This ferredoxin site poses a problem of mixed chemistry. Acidic and basic side chains lie among nonpolar ones on its strands and loops, and a binder that covers them must replace the water their charges lose.

The target is a ferredoxin from unclassified Candidatus Peregrinibacteria: MSDENNSAMPNSGPVVRSDGYELEVDRDLCVTLAVCLGLAPETFELDTEGKAVFKNPEGEDIHTLLEAAKGCPVNAIIIRNKEGKRLWPDPEVD

The binder is a nanobody, which starts as: QVQLQESGGGLVQPGGSLRLSCAASGFTFSDYEMRWYRQAPGEEREFVAFINEDGDSTNYADSVKGRFTISRDNGKNTLYLQMNSLKPEDTAVYFCVANGKYRDFSWGQGTQVTVSS

Predicted starting complex, target first:
């Protein structure tokens, strides 16, 4: 009936931060890991399906977010700079 | 290999409308996320709108919400931006942007939009 305000989709991004960095969670790869909540607890939360989503993309500095992304064993967190260059997953491995 | 060509820019009065198009080739269009960015003189490029591969998820910069609508036609390999209620601060070069999963952005050449009385 009143699902307009409560039908918030999981916010897996992409989201653009005020400093221009773009963040995204690949929901297909995300396997309910709590690593990012431990490393970036102000940025991420788990949705009702146990997937990492953004609660506040400005919650940590970009260095901390890169460390959280690197800590994800399935590389589900994607970070690009303001020119659109992918910083993580590691572009030199591609 | 990714080729993006914007069109539809021009001069328009405040309160007017324009529709931008971006013709895409050299890649499988339906596998790519698409975006519009813009750059006003002397400023950095800024995000305008996002649309996912299927077109069922979109996002907008706060400054354009309610006035601009991003859409795509995967059958025609074309991205669109409908711009309504245009303001002088919307004056900028508008860029079509594509990225494949886990790839860097590919940028179009840009089309000029000028909103002036």
């Amino acid at each position: 009936m009143s699902d307009e305000n409560n039908s918030a989709m999981p916010n897996s991004g992409p989201v653009v931060r005020s400093d221009g960095y773009e963040l995204e969670v690949d929901r297909d790869l995300c396997v309910t890991l709590a690593v990012c909540l431990g490393l970036a607890p102000e940025t991420f939360e788990l949705d009702t399906e146990g997937k990492a989503v953004f609660k506040n993309p400005e919650g940590e500095d970009i260095h901390t977010l890169l460390e959280a992304a690197k800590g994800c064993p399935v590389n589900a967190i994607i970070i690009r700079n303001k020119e659109g260059k992918r910083l993580w997953p590691d572009p030199e491995v591609d | 290999q990714v080729q993006l060509q914007e069109s539809g820019g021009g001069l328009v009065q405040p309160g007017g409308s324009l529709r931008l198009s971006c013709a895409a080739s050299g890649f499988t269009f339906s596998d790519y996320e698409m975006r519009w960015y813009r750059q006003a003189p002397g400023e950095e490029r800024e995000f305008v709108a996002f649309i996912n591969e299927d077109g069922d998820s979109t996002n907008y910069a706060d400054s354009v919400k309610g006035r601009f609508t991003i859409s795509r036609d995967n059958g025609k390999n074309t991205l669109y931006l409908q711009m309504n209620s245009l303001k002088p601060e919307d004056t900028a070069v508008y860029f079509c942007v594509a990225n494949g999963k886990y790839r860097d952005f590919s940028w179009g050449q840009g089309t000029q939009v000028t909103v002036s009385s």

All structures and binding effects here are computed predictions, not experimental findings. Numbering is sequential along each chain, with no antibody scheme. Every swap is in the binder, and each mutant is compared with the template, the best design so far. The first template has no reliable pose on the target.

Would you keep Glu33Tyr or drop it? Keep it; predicted binding improves. A pose emerges in which the new CDR1 tyrosine rests against target Pro14 and Glu24 and hydrogen bonds to the latter. Replacing an acid with a hydrogen bond donor plausibly suits that carboxylate. This mutant becomes the template.

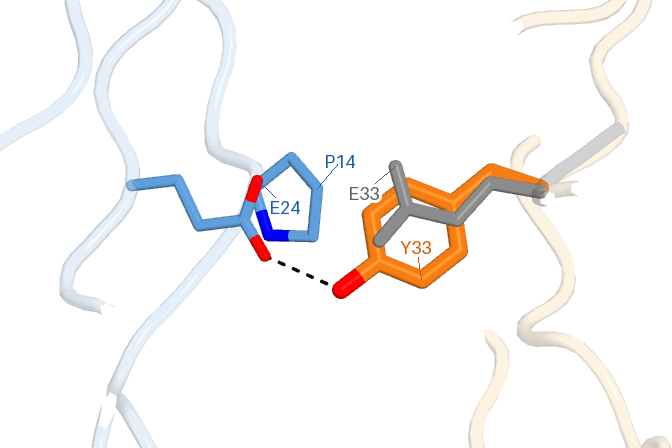
Glu33Tyr beside target Pro14 and Glu24, with the old side chain gray, the new one orange and target residues blue. Each close-up shows one of several predicted models, with close polar atoms joined by dashes; some don't hold up in repeat predictions, and the text doesn't count them.

Is it true that Asn59Glu + Arg103Asp + Asp104Trp outperforms the template? No, it is predicted to do far worse. In the template, binder Asn59 grazes target Pro14, and the Arg103 backbone hydrogen bonds to target Arg80. Binder Asp104 forms a salt bridge with target Lys85 and bonds to the Arg86 backbone. Tryptophan cannot supply that charge, but the mutant has no reliable pose and no swap can be singled out.

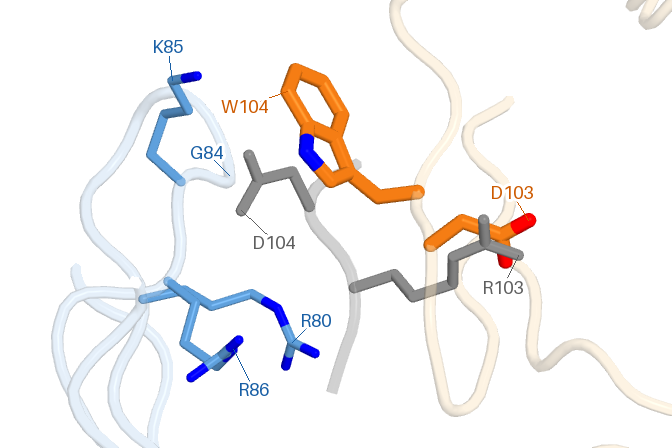
Asp104Trp and Arg103Asp laid onto the template's pose, near target Arg80, Lys85 and Arg86.

Does Tyr33Val + Phe105Arg compromise binding? Yes, severely, in the prediction. Valine lacks the hydroxyl that reaches target Glu24. Binder Phe105, in CDR3, lies against target Arg80 and Gly84, so arginine there would bring like charges together. Either swap could explain why the pose is no longer dependable.

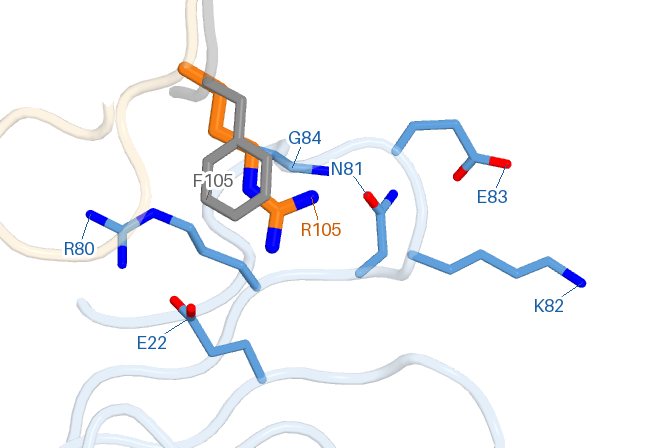
Phe105Arg laid onto the template's pose, near target Glu22, Arg80 and Gly84.

Would Tyr33Phe + Arg103Lys bind more weakly or more strongly? More weakly, the model suggests. Binder Phe33 still touches target Pro14 but loses Glu24, while Lys103 keeps the backbone bond to target Arg80. Binder Gly100 and Lys101 also lose contacts. The missing hydroxyl is a likely cause, though it is not tested alone.

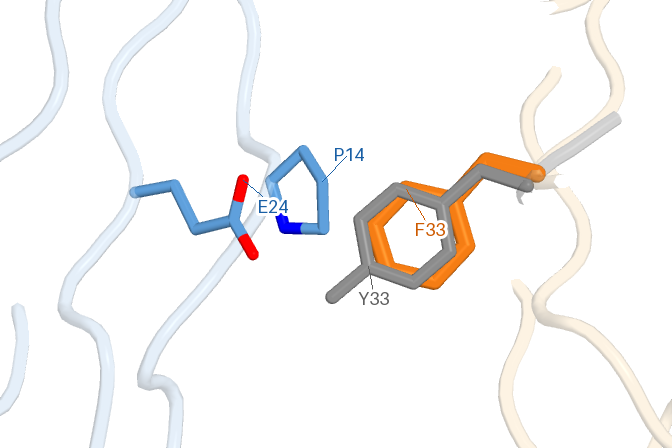
Tyr33Phe beside target Pro14 and Glu24.

Is Phe105Trp one to keep or to drop? Drop it; predicted binding suffers. Phenylalanine packs against target Arg80 and Gly84 and makes a backbone bond to Gly84, whereas tryptophan yields no trustworthy pose. The larger ring may fit poorly in this template's CDR3.

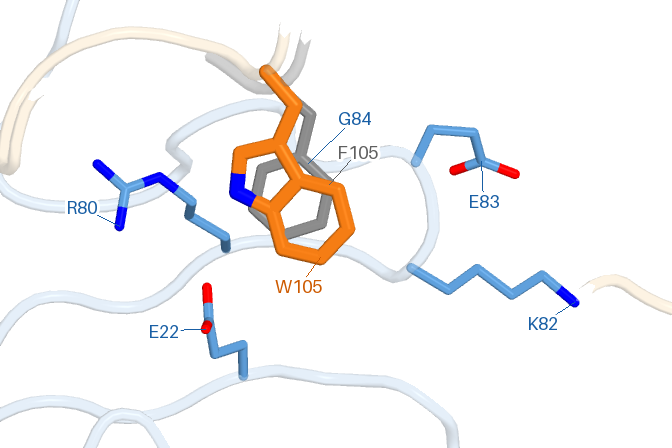
Phe105Trp near target Arg80, Glu83 and Gly84.

Can we say that Asp104His outperforms the template? No, it is expected to underperform. The pose becomes uncertain once the acid facing target Lys85 and the Arg86 backbone is gone. Histidine, mostly neutral, is probably a poor substitute in this template's salt bridge.

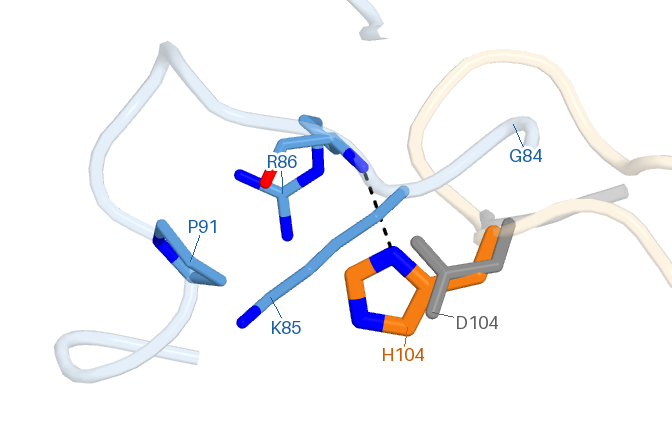
Asp104His near target Lys85 and Arg86.

Does Tyr33Arg + Ser57Tyr harm binding? It doesn't; it strengthens predicted binding. Binder Arg33 trades tyrosine's packing and hydrogen bond for a salt bridge with target Glu24, despite lying near the positive Arg80. In CDR2, where serine had no steady contact, Tyr57 covers target Gly13 and Pro14 and hydrogen bonds to the Pro14 backbone. Binder Asn59 gains a bond to that backbone too. Either swap may contribute, and both enter the template.

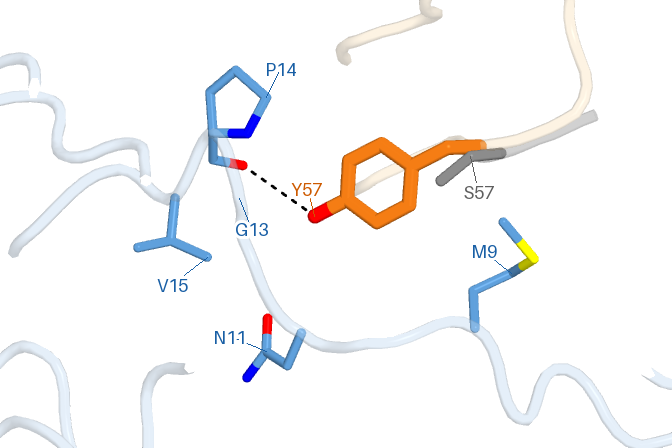
Ser57Tyr beside target Gly13 and Pro14.

Should Asp56Gly + Gly100Lys bind more weakly or more strongly? More strongly, by prediction. Binder Gly56 just brushes target Met9, where aspartate had no steady partner, and Lys100 skims target Arg80 as glycine did. Elsewhere, binder Asp104 gains salt bridges with target Arg80 and Lys85, while Phe105 and Trp107 lose bonds to the target backbone. The benefit may be indirect, perhaps through loop shape. Both swaps are carried forward.

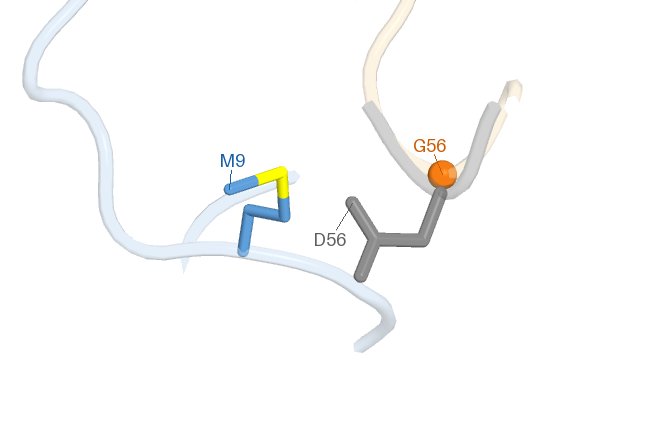
Asp56Gly near target Met9.

Would you keep Thr58Leu + Lys100Ile + Asp104Asn? Drop it; predicted binding suffers badly. Binder positions 58 and 100 lose their faint contacts with target Glu4 and Arg80. Neutral Asn104 gives up the salt bridges to target Arg80 and Lys85 and bonds to target Asp94 instead. The pose shifts, and binder Tyr102 loses target Asp26 and Pro89. The lost charge pairing may be part of the cause.

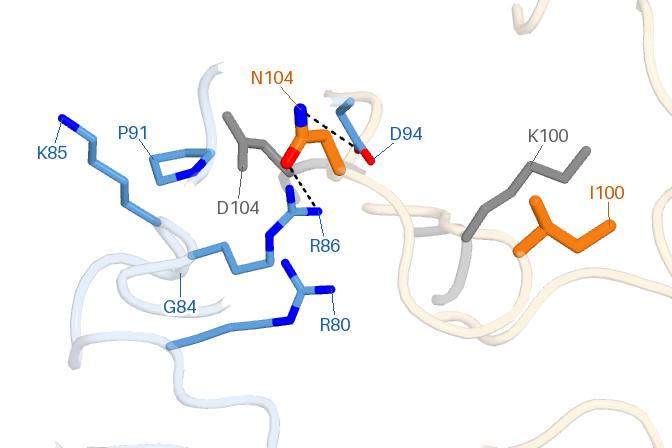
Asp104Asn and Lys100Ile, with target Arg80, Lys85 and Asp94.

Is it fair to say that Phe50Tyr + Lys100Tyr beats the template? No, it falls far short in the model. Binder position 50 packs against target Pro14 with either ring, and Tyr100 loses lysine's light touch on target Arg80. The pose moves, separating binder Lys101 from target Asp26 and Ile78. That disruption may be the cost, but which tyrosine causes it is unclear.

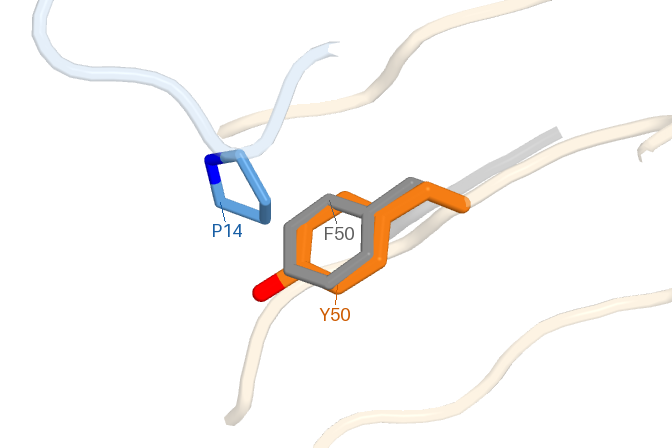
Phe50Tyr beside target Pro14.

Does Asn52Asp compromise binding? No, predicted binding is about the same. Neither side chain holds a steady target contact, which may be why the added charge matters little. Binder Phe105 regains its backbone bond to target Gly84, and Asp104 loses its salt bridge to target Lys85. The template stays as it is.

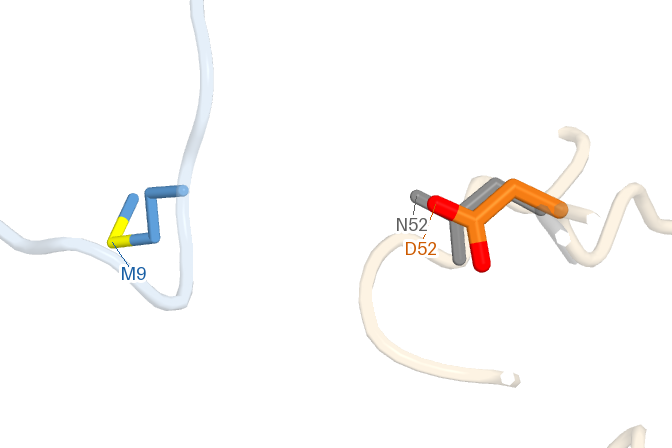
Asn52Asp near target Met9.

Would Gly56Tyr + Arg103Pro be a weaker binder or a stronger one? Much weaker, according to the model. Binder Tyr56 loses glycine's slight contact with target Met9, while Pro103 retains the backbone bond to target Arg80. The pose shifts, and binder Asn59 lets go of the target Pro14 backbone. Both swaps restrict backbone freedom, which might distort their loops.

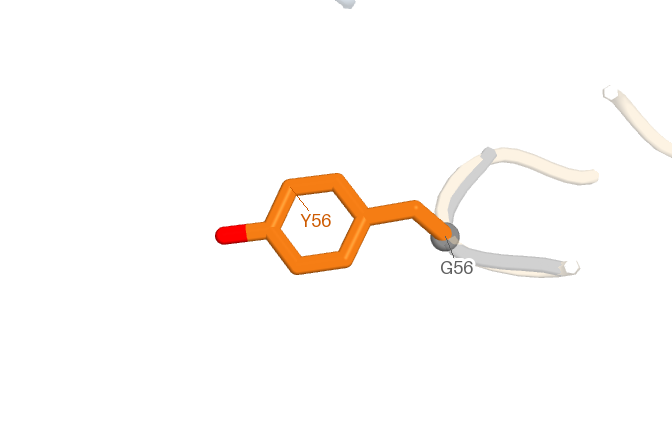
Gly56Tyr with the old binder laid onto the new pose, and no target residue close enough to draw.

Should Arg33Tyr + Arg103Glu be kept or dropped? Either would do; predicted binding hardly shifts. Binder Tyr33 replaces the salt bridge to target Glu24 with a hydrogen bond and packing against Glu24 and Pro14. Binder Glu103 keeps the backbone bond to target Arg80 despite the reversed charge. Both positions seem to allow alternatives, unless the swaps offset each other. The template is unchanged.

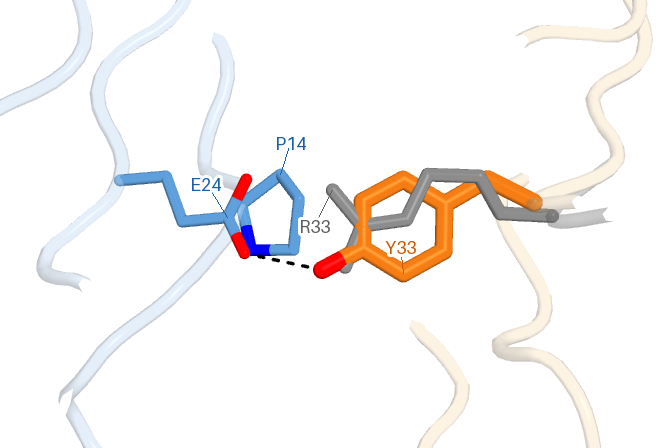
Arg33Tyr beside target Pro14 and Glu24.

Is it true that Asn99Ser + Arg103Gly + Phe105Trp outperforms the template? Yes, it is predicted to bind better. Binder Ser99 gives up a marginal contact with target Arg80, and Gly103 preserves the backbone bond to it. Binder Trp105 packs against target Glu83 as well as Arg80 and Gly84, while Asp104 loses its salt bridges. Tryptophan alone hurt an earlier template, so its effect seems to depend on context; glycine may let the loop accommodate it. All three swaps are adopted.

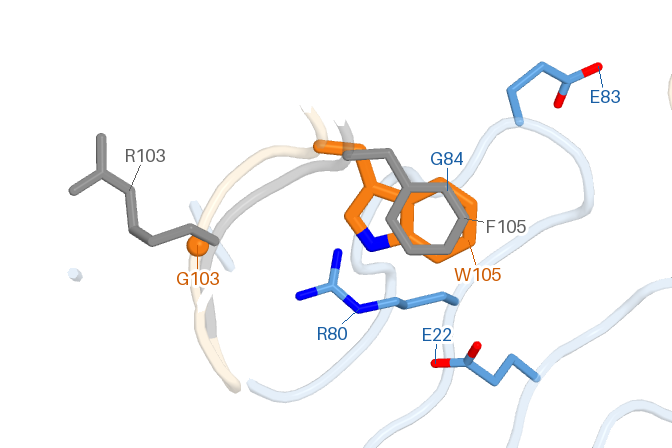
Phe105Trp and Arg103Gly, with target Arg80, Glu83 and Gly84.

Does Arg33His + Phe50Trp impair binding? Yes, the predicted loss is large. Binder His33 scarcely reaches target Glu24, where arginine made a salt bridge. Binder Trp50 still packs against target Pro14, but Tyr57 loses its hold on Gly13 and Pro14. The shorter histidine, crowding by tryptophan, or both may be responsible.

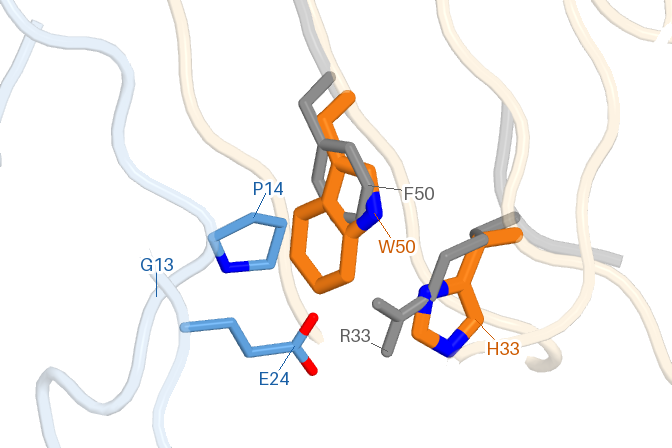
Phe50Trp and Arg33His, with target Gly13, Pro14 and Glu24.

Would Arg33Lys + Gly56Asp + Lys101His bind more weakly or more strongly? Far more weakly, by prediction. Binder Lys33 keeps the salt bridge to target Glu24, and Asp56 loses a faint contact with target Ala8. Binder His101 still packs against target Ile78, but exchanges lysine's salt bridge with target Asp26 for hydrogen bonds to Glu24 and Asp26. That lost charge may matter, though the contacts hardly explain so large a fall.

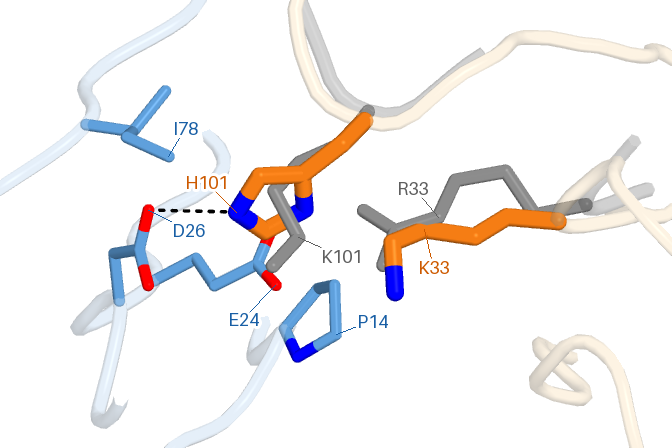
Lys101His and Arg33Lys, with target Glu24, Asp26 and Ile78.

Would you keep or drop Tyr57Arg + Tyr102His? Drop it; modelled binding weakens. Binder Arg57 bonds to the target Gly13 backbone but loses the ring's packing and its bond to Pro14. Binder His102 retains target Ile78 and Pro89 and a backbone bond to Arg86, but loses the hydrogen bond to Asp26 and the packing against Arg86. Each tyrosine offers both a broad ring and a hydroxyl, and either loss could count.

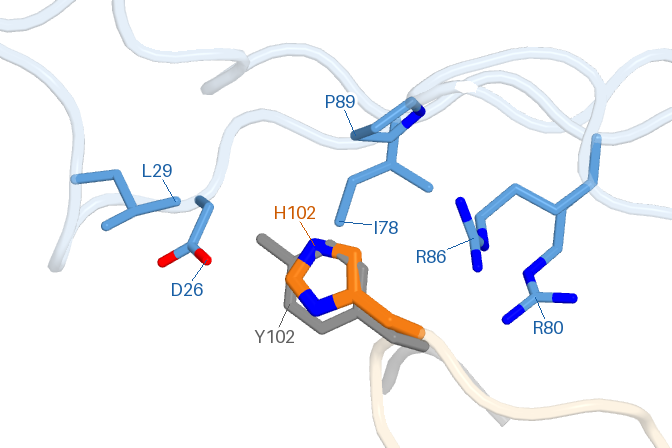
Tyr102His among target Asp26, Ile78, Arg86 and Pro89.

Can we say that Trp105Asp outperforms the template? No, it underperforms in the prediction. Aspartate forms a salt bridge with target Arg80, but the ring's packing against Arg80, Glu83 and Gly84 goes. The pose shifts, and binder Lys101 and Tyr102 lose their backbone bonds to target Arg80 and Arg86. An ion pair apparently cannot replace aromatic cover here.

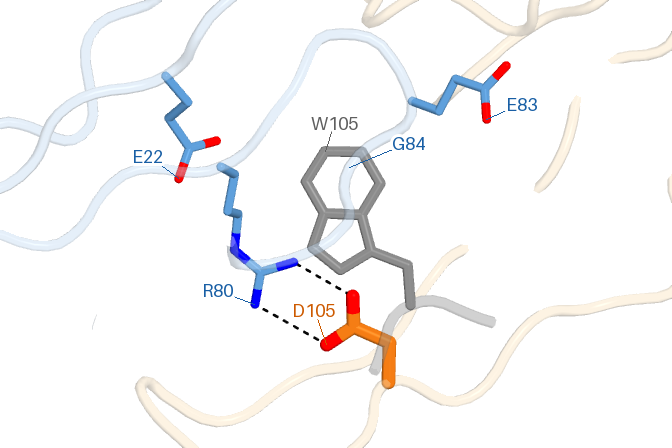
Trp105Asp near target Arg80, Glu83 and Gly84.

Does Arg35Phe + Phe50Ser + Trp105Glu compromise binding? Yes, heavily, in the model. The swaps remove binder Arg35's salt bridge with target Glu22, the Phe50 ring on target Pro14, and the Trp105 ring on target Arg80, Glu83 and Gly84. No reliable pose remains, and the damage cannot be divided among them.

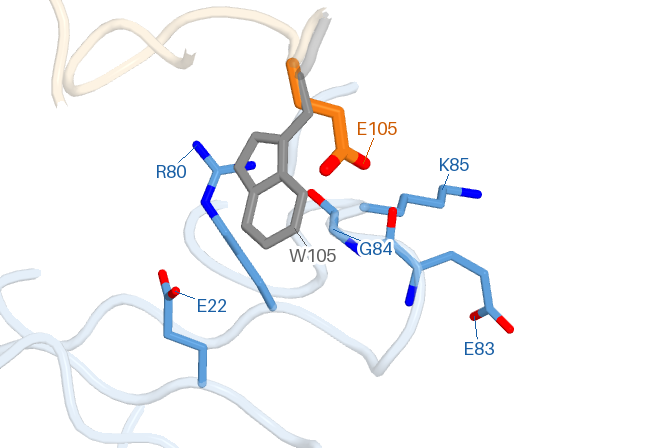
Trp105Glu laid onto the template's pose, near target Glu22, Arg80 and Glu83.

The best design overall carries Glu33Arg + Asp56Gly + Ser57Tyr + Asn99Ser + Gly100Lys + Arg103Gly + Phe105Trp. It is predicted to bind far better than the start, with a confidently modelled interface.

Its sequence is: QVQLQESGGGLVQPGGSLRLSCAASGFTFSDYRMRWYRQAPGEEREFVAFINEDGGYTNYADSVKGRFTISRDNGKNTLYLQMNSLKPEDTAVYFCVASKKYGDWSWGQGTQVTVSS

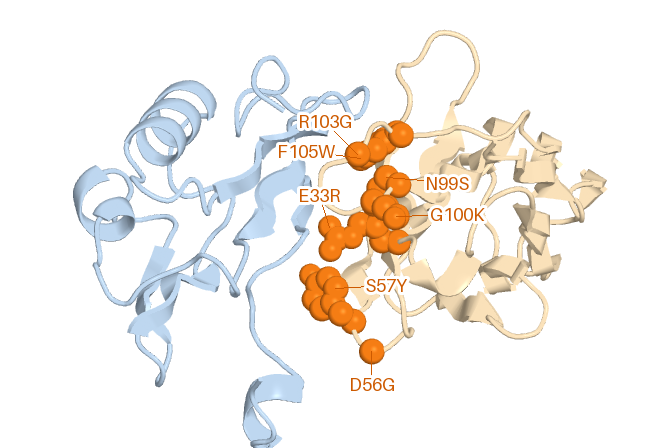
The whole final complex, with the target pale blue, the binder pale orange and side chains that differ from the start as orange spheres.

The predictions favor positive partners for the target's row of acids: binder Arg35 for Glu22, Arg33 for Glu24 and Lys101 for Asp26. Tyrosine also appears workable at position 33. They favor aromatic cover too, with binder Phe50 and Tyr57 on target Pro14, Tyr102 against target Ile78, Arg86 and Pro89, and Trp105 over target Arg80, Glu83 and Gly84. Phenylalanine serves better at 105 in an early template, so ring size should be judged with the surrounding loop.

Backbone bonds from binder positions 101 to 103 hold CDR3 to target Arg80 and Arg86, and glycine suffices at 103. Binder Asn59 bonds to the target Pro14 backbone, while framework Phe47 and Glu44, never varied, meet target Val16 and Lys82.

The predictions argue against a charged residue at binder position 105, and against replacing Asp104 while it pairs with target Lys85. More tentatively, since these come from combined swaps, avoid a side chain at 33 that cannot bond to target Glu24, a larger ring at 50, and giving up Gly56, Tyr57, Lys101 or Tyr102.